Researcher: The target is the tRNA-Thr(GGU) m(6)t(6)A37 methyltransferase TsaA, from Actinomycetes.

Target sequence: MSHPPAPLGADAVVPLSPIGYVVTDYARPQETPPQATLAYGDQGHVVLYEPYAGGLDGIAEGWYAWLLTWLHDQTEEETAPLQVVPRGWEGSGRTTGVYATRTPNRHNRIGLSLVRVREVKGNVLHFDGVDLVNGTPVLDIKPYSPTSDTPPESD

Starting minibinder: SEHEEKYKYYKGTFSQLEHEIDMKSESQLTARYFSRVLRVLRKLIRQTEDLIENYDGDDDLDDEEELLEEMEELYEEMKDRKKEAKRRERQ

The two are predicted to dock like this:
Amino acid sequence: MSHPPAPLGADAVVPLSPIGYVVTDYARPQETPPQATLAYGDQGHVVLYEPYAGGLDGIAEGWYAWLLTWLHDQTEEETAPLQVVPRGWEGSGRTTGVYATRTPNRHNRIGLSLVRVREVKGNVLHFDGVDLVNGTPVLDIKPYSPTSDTPPESD
Amino acid sequence: SEHEEKYKYYKGTFSQLEHEIDMKSESQLTARYFSRVLRVLRKLIRQTEDLIENYDGDDDLDDEEELLEEMEELYEEMKDRKKEAKRRERQ
Repeated sequence: MSHPPAPLGADAVVPLSPIGYVVTDYARPQETPPQATLAYGDQGHVVLYEPYAGGLDGIAEGWYAWLLTWLHDQTEEETAPLQVVPRGWEGSGRTTGVYATRTPNRHNRIGLSLVRVREVKGNVLHFDGVDLVNGTPVLDIKPYSPTSDTPPESD
Repeated sequence: SEHEEKYKYYKGTFSQLEHEIDMKSESQLTARYFSRVLRVLRKLIRQTEDLIENYDGDDDLDDEEELLEEMEELYEEMKDRKKEAKRRERQ
């Protein structure tokens, strides 16, 4: 038998380290918009640590990019509930699973933001569409794929 | 303005689509891939047409019309390349 992949166990550690951090005008999580918006005037930038700076080569103005972040500065980090109450359901008795939401209070606290690239200078990617607290660690950057990141239309 | 933000979105998405196509190898440029490209372009073209038609300001729309022309040119090219890919895949 040539290599049945066993899934990692629940106690396994998947090591990650940041490639950089964001610089934004938002000091606290409650000051950020609910998601990254492409609204005019919301600007920030990603500063990559030197070993990763060459990874920005080829990224161009006007592109969209996913930032994968670690939402390290969450005031509710002490718990990560599997069932949550969306704001629109308060008082209804209804709950939903955390993975049906984008709440930052979640296991591993991975953030996902779609930003629009304004320019790349050296190790700095400047962007529009800020929903992140200043200093938020960046784990990865991927370009948005127009063919793959939009669900296909059924026909 | 809402008009300017929509223009930036459509232009950025189009530029990014062009880059994506350019990076593909011949084995990745399948008829199915071209079909997905055509669907993205069809939507961008309609959105850009609507952007031009709904504009109520005083500026000329040379940039928007040029973008639309570029999208339409790429659309026709992708149609031809899809037909070519279908022929190759039948062999």

Modeller: All structures and binding effects here are computed predictions, which only experiments could confirm.

Researcher: With the starting design as the template, what does Q16G/V37Q do?

Modeller: It is predicted to weaken binding. In the binder's first helix, Gln16 lies against target Trp63, Tyr64 and Tyr144 and hydrogen-bonds to the backbone of both tyrosines. Val37, in its second helix, only grazes target Thr147. The variant cannot be placed reliably. Losing the glutamine side chain is a plausible cause, though the replacements are not separated.

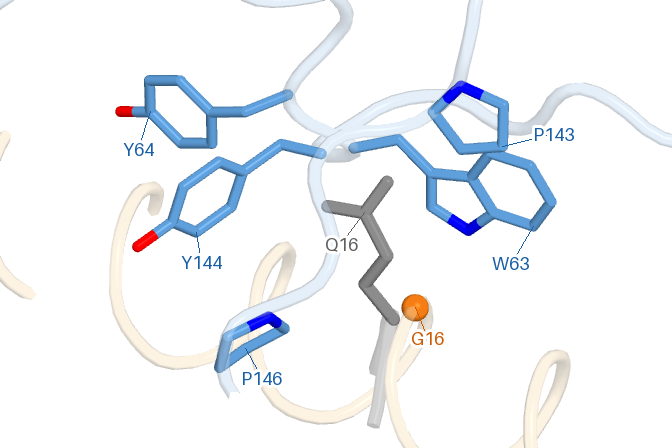
Q16G with target Trp63, Tyr64 and Tyr144, showing the old side chain in gray, the new residue in orange and target residues in blue. In every panel, a dashed line is a polar contact in that particular model; the discussion ignores those that don't recur across predictions.

Researcher: What about Y9F/T13M, both in the first helix?

Modeller: Predicted binding is about the same, so the template stays. Phenylalanine keeps binder Tyr9's contact with target Tyr64. Methionine rests against target Tyr64, Tyr144 and Pro146, where threonine only brushes Tyr64 and Pro146, yet the added contact brings the pair no evident gain.

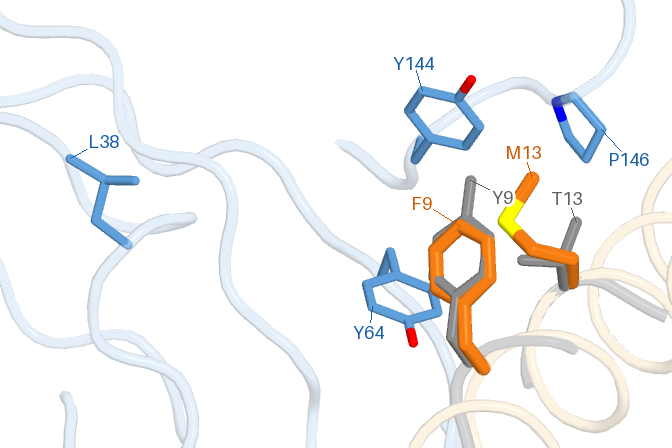
Y9F/T13M with target Leu38, Tyr64, Tyr144 and Pro146.

Researcher: And K8L/S15L, in the same helix?

Modeller: Predicted affinity decreases. Binder Lys8 sits against target Arg116, putting two positive charges together, while binder Ser15 hardly reaches target Trp63. Leucines might seem suitable at both sites, but the variant has no dependable bound structure, and the contacts don't explain the loss.

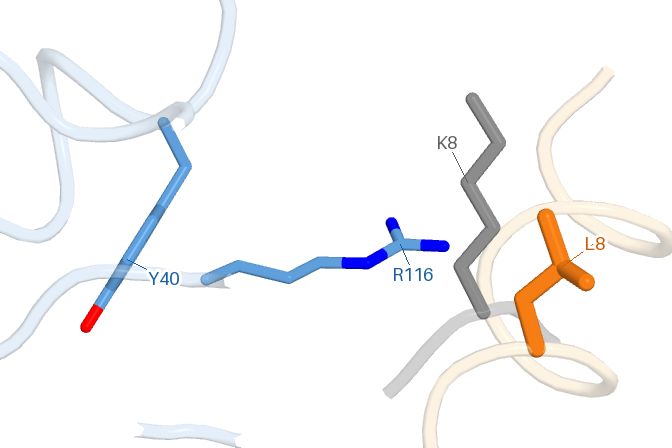
K8L with target Tyr40 and Arg116.

Researcher: How does K8T/V40N fare?

Modeller: It is expected to hurt, and its placement is uncertain. Threonine removes the charge beside target Arg116, while asparagine replaces a second-helix valine that touches target Pro146 and Thr147. A polar amide may suit the proline ring poorly, but either replacement could be responsible.

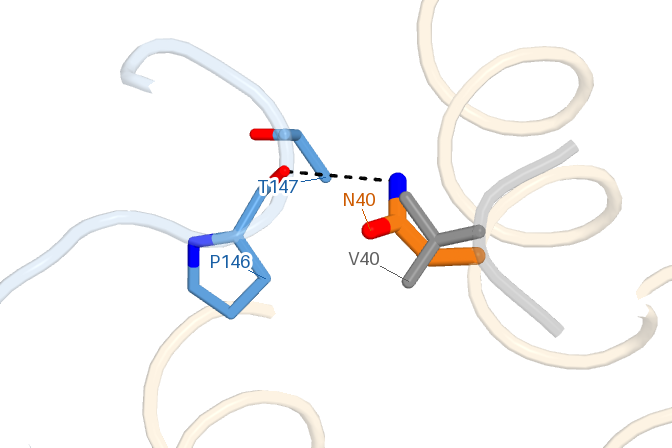
V40N with target Pro146 and Thr147.

Researcher: What happens with K8D/Y33T?

Modeller: Predicted binding is weaker. Aspartate could in principle pair with target Arg116, but no reliable arrangement emerges to support that. Threonine also removes the second-helix aromatic ring that leans on target Thr147, which may contribute.

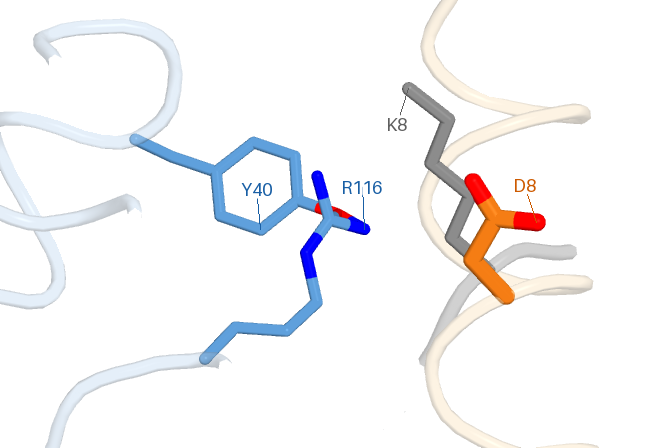
K8D with target Tyr40 and Arg116.

Researcher: What does Q16V do alone?

Modeller: It is predicted to weaken binding, and leaves the binder's position unresolved. Valine's side chain cannot make glutamine's hydrogen bonds to the backbone of target Tyr64 and Tyr144. This suggests that the site needs a polar group despite its aromatic surroundings.

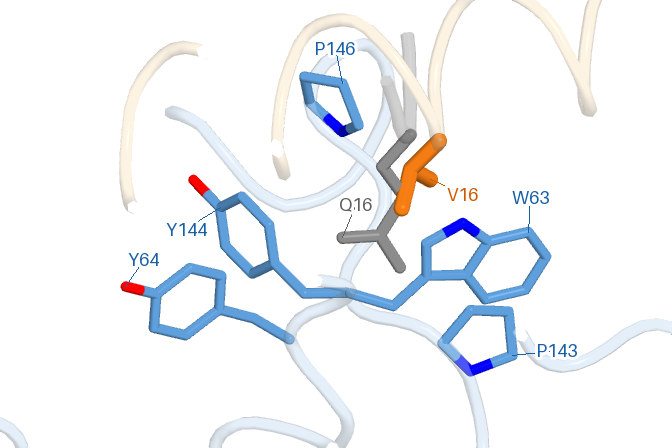
Q16V with target Trp63, Tyr64, Tyr144 and Pro146.

Researcher: And the combination K8Y/Q16V?

Modeller: Predicted affinity decreases relative to the template, again without a trustworthy bound structure. Tyrosine removes the like charge near target Arg116, but any benefit apparently fails to offset losing the amide at binder position 16.

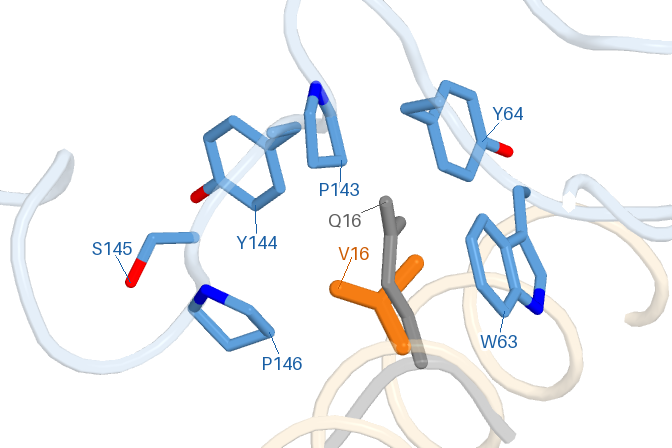
Q16V, with the variant laid onto the template's pose, beside target Trp63, Tyr64 and Tyr144.

Researcher: What about Q16I/H19I?

Modeller: That is expected to hurt. The isoleucines replace the hydrogen-bonding glutamine and a first-helix histidine whose ring meets target Trp63. Their own contacts cannot be assigned with confidence. The result fits the valine variants, although the share due to H19I is unknown.

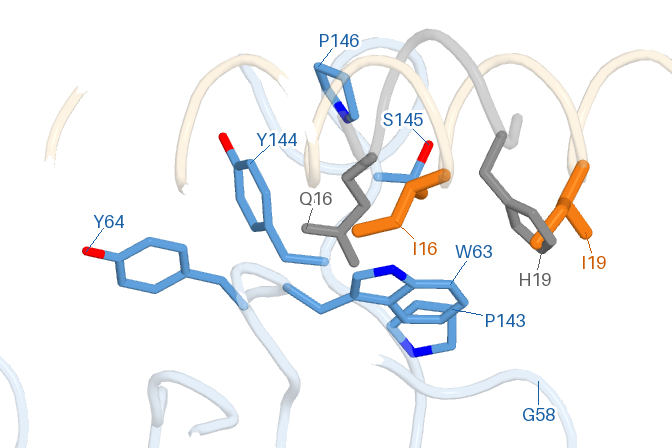
Q16I/H19I with target Gly58, Trp63, Tyr64 and Tyr144.

Researcher: How does Q16N compare?

Modeller: Predicted affinity increases, and this variant becomes the template. Asparagine retains the amide and the hydrogen bonds to the backbone of target Tyr64 and Tyr144. It still nestles against target Trp63 and Tyr144, but trades packing with Tyr64 for Pro146. Being one carbon shorter, it may let the helix settle more snugly while making the same bonds.

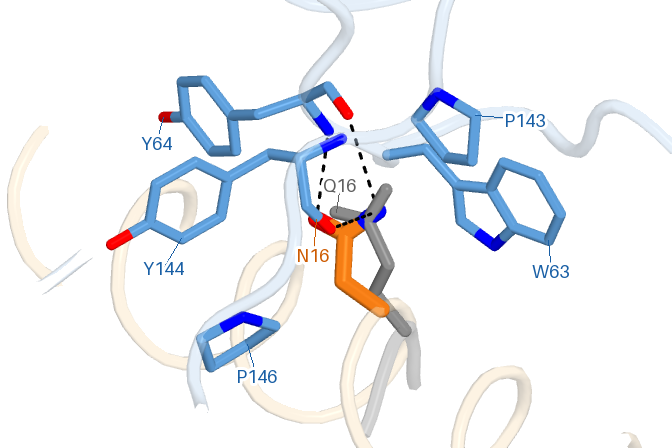
Q16N with target Trp63, Tyr64, Tyr144 and Pro146.

Researcher: On that template, what does K8L/S15I do?

Modeller: It is predicted to strengthen binding, and both replacements are carried forward. Leucine keeps contact with target Arg116 without lysine's repelling charge. Binder Ser15, which in this template hydrogen-bonds to target Trp63, gives way to an isoleucine lying against that ring. Either change could supply the gain. The earlier K8L/S15L variant differs at both positions 15 and 16, so its opposite outcome cannot be pinned on leucine versus isoleucine.

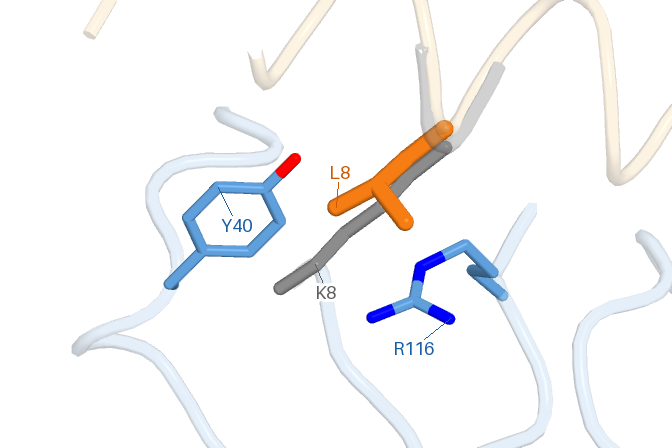
K8L with target Tyr40 and Arg116.

Researcher: What is the effect of H19F?

Modeller: Predicted binding is weaker, so histidine stays. Phenylalanine preserves the contact with target Trp63 and adds one with Ala60, so the contacts alone don't account for this. The site may prefer a smaller, more polar ring.

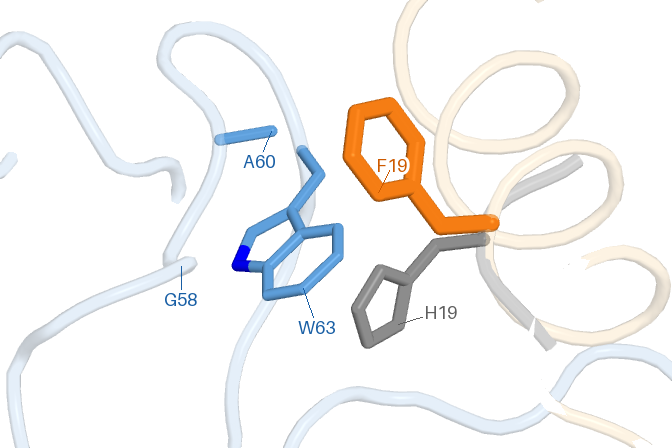
H19F with target Gly58, Ala60 and Trp63.

Researcher: And R36Q/R46L, in the second helix?

Modeller: Predicted affinity is essentially unchanged, and neither replacement is kept. Glutamine at binder position 36 touches target Thr147 as arginine does, suggesting that this contact needs no positive charge. Position 46 makes no lasting contact with the target as either arginine or leucine.

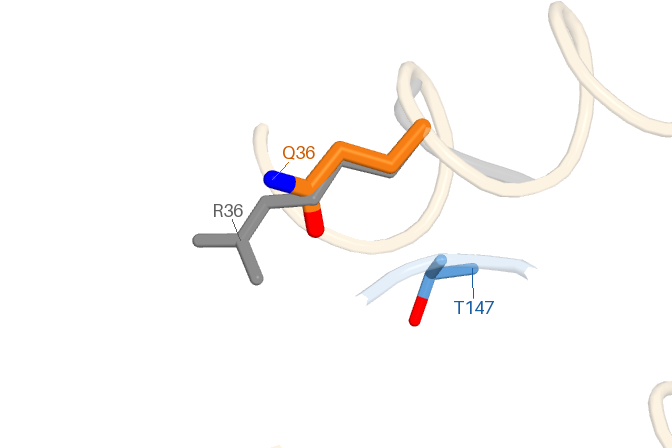
R36Q with target Thr147.

Researcher: What comes of Y9K/R36K?

Modeller: It is expected to help, and the pair joins the template. Binder Tyr9 rests against target Tyr64, whereas Lys9 only skims Tyr64 and Arg116. Binder Lys36 maintains arginine's contact with target Thr147. These contacts offer no clear reason for the gain, and neither lysine can be credited separately.

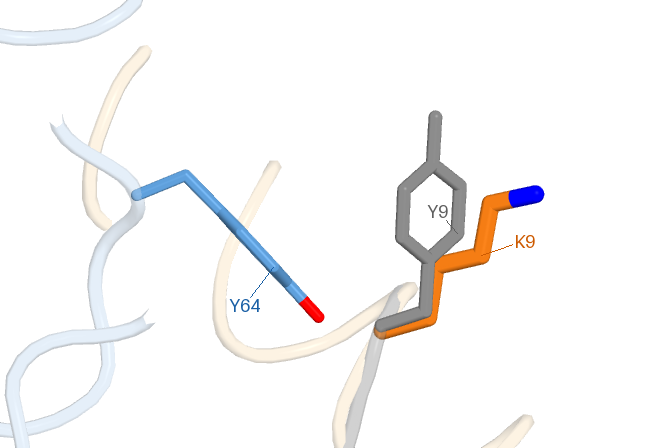
Y9K with target Tyr64.

Researcher: What about E72Q, in the third helix?

Modeller: Predicted binding stays much the same, and the template keeps its glutamate. Neither side chain engages the target consistently, which probably explains why removing this charge matters little.

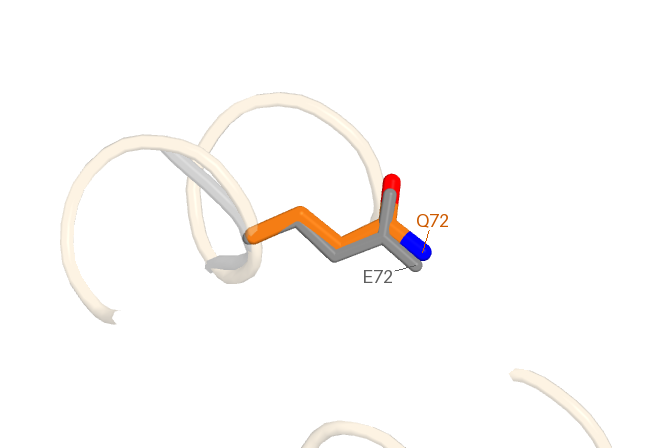
E72Q, with no target residue close enough to be drawn.

Researcher: How does N16Q behave in this template?

Modeller: Predicted affinity decreases sharply, so asparagine stays. Glutamine still hydrogen-bonds to the backbone of target Tyr64 and Tyr144, but its packing shifts from Pro146 back to Tyr64, and binder Lys9 now also settles against Tyr64. Since the bonding partners are unchanged, the likely issue is how the longer side chain fits. Asparagine is favored in both backgrounds.

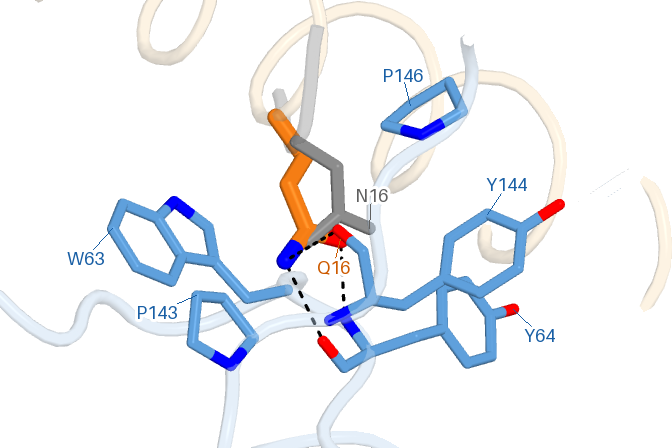
N16Q with target Trp63, Tyr64, Tyr144 and Pro146.

Researcher: Which design is best overall?

Modeller: The template carrying K8L/Y9K/S15I/Q16N/R36K. Its predicted binding is far stronger than the starting design's, and its interface is modelled with confidence.

Final sequence: SEHEEKYLKYKGTFINLEHEIDMKSESQLTARYFSKVLRVLRKLIRQTEDLIENYDGDDDLDDEEELLEEMEELYEEMKDRKKEAKRRERQ

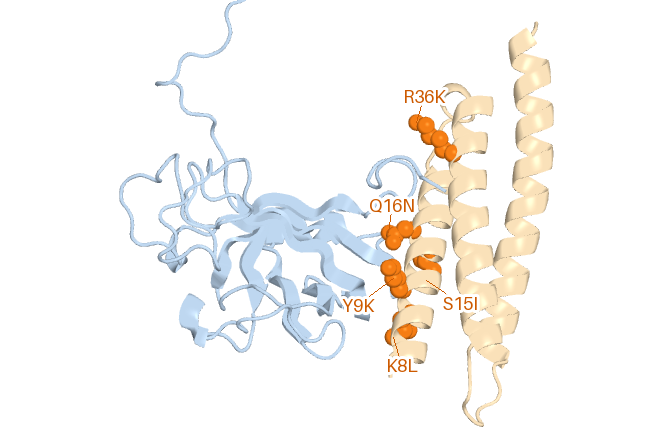
The final complex, with the target in pale blue, the binder in pale orange and side chains that differ from the start as orange spheres.

Researcher: What does this target want from a binder?

Modeller: The predictions most clearly favor a short amide, asparagine, at binder position 16, bonding to the backbone of target Tyr64 and Tyr144 while fitting against Trp63, Tyr144 and Pro146. They also favor histidine at 19 beside target Trp63 and, as a pair, nonpolar Leu8 and Ile15 against target Arg116 and Trp63 respectively. The binder's lysines at 9 and 36 are likewise supported only together.

In the rest of the modelled interface, binder Glu5 forms a salt bridge with target Arg116, and binder Glu20 hydrogen-bonds to target Ser145 and Thr147. Binder Thr13, Leu17, Tyr33 and Val40 cover the target loop at Pro146 and Thr147. No variant isolates these residues, so keeping them is a cautious choice.

The predictions argue against valine or the longer glutamine at binder position 16 and phenylalanine at 19. Glycine or isoleucine at 16 and small polar residues at 33 or 40 also look unfavorable, though they appear only in paired replacements. Extra contact alone does not reliably raise predicted affinity, and the reach and polarity of each side chain seem to matter more.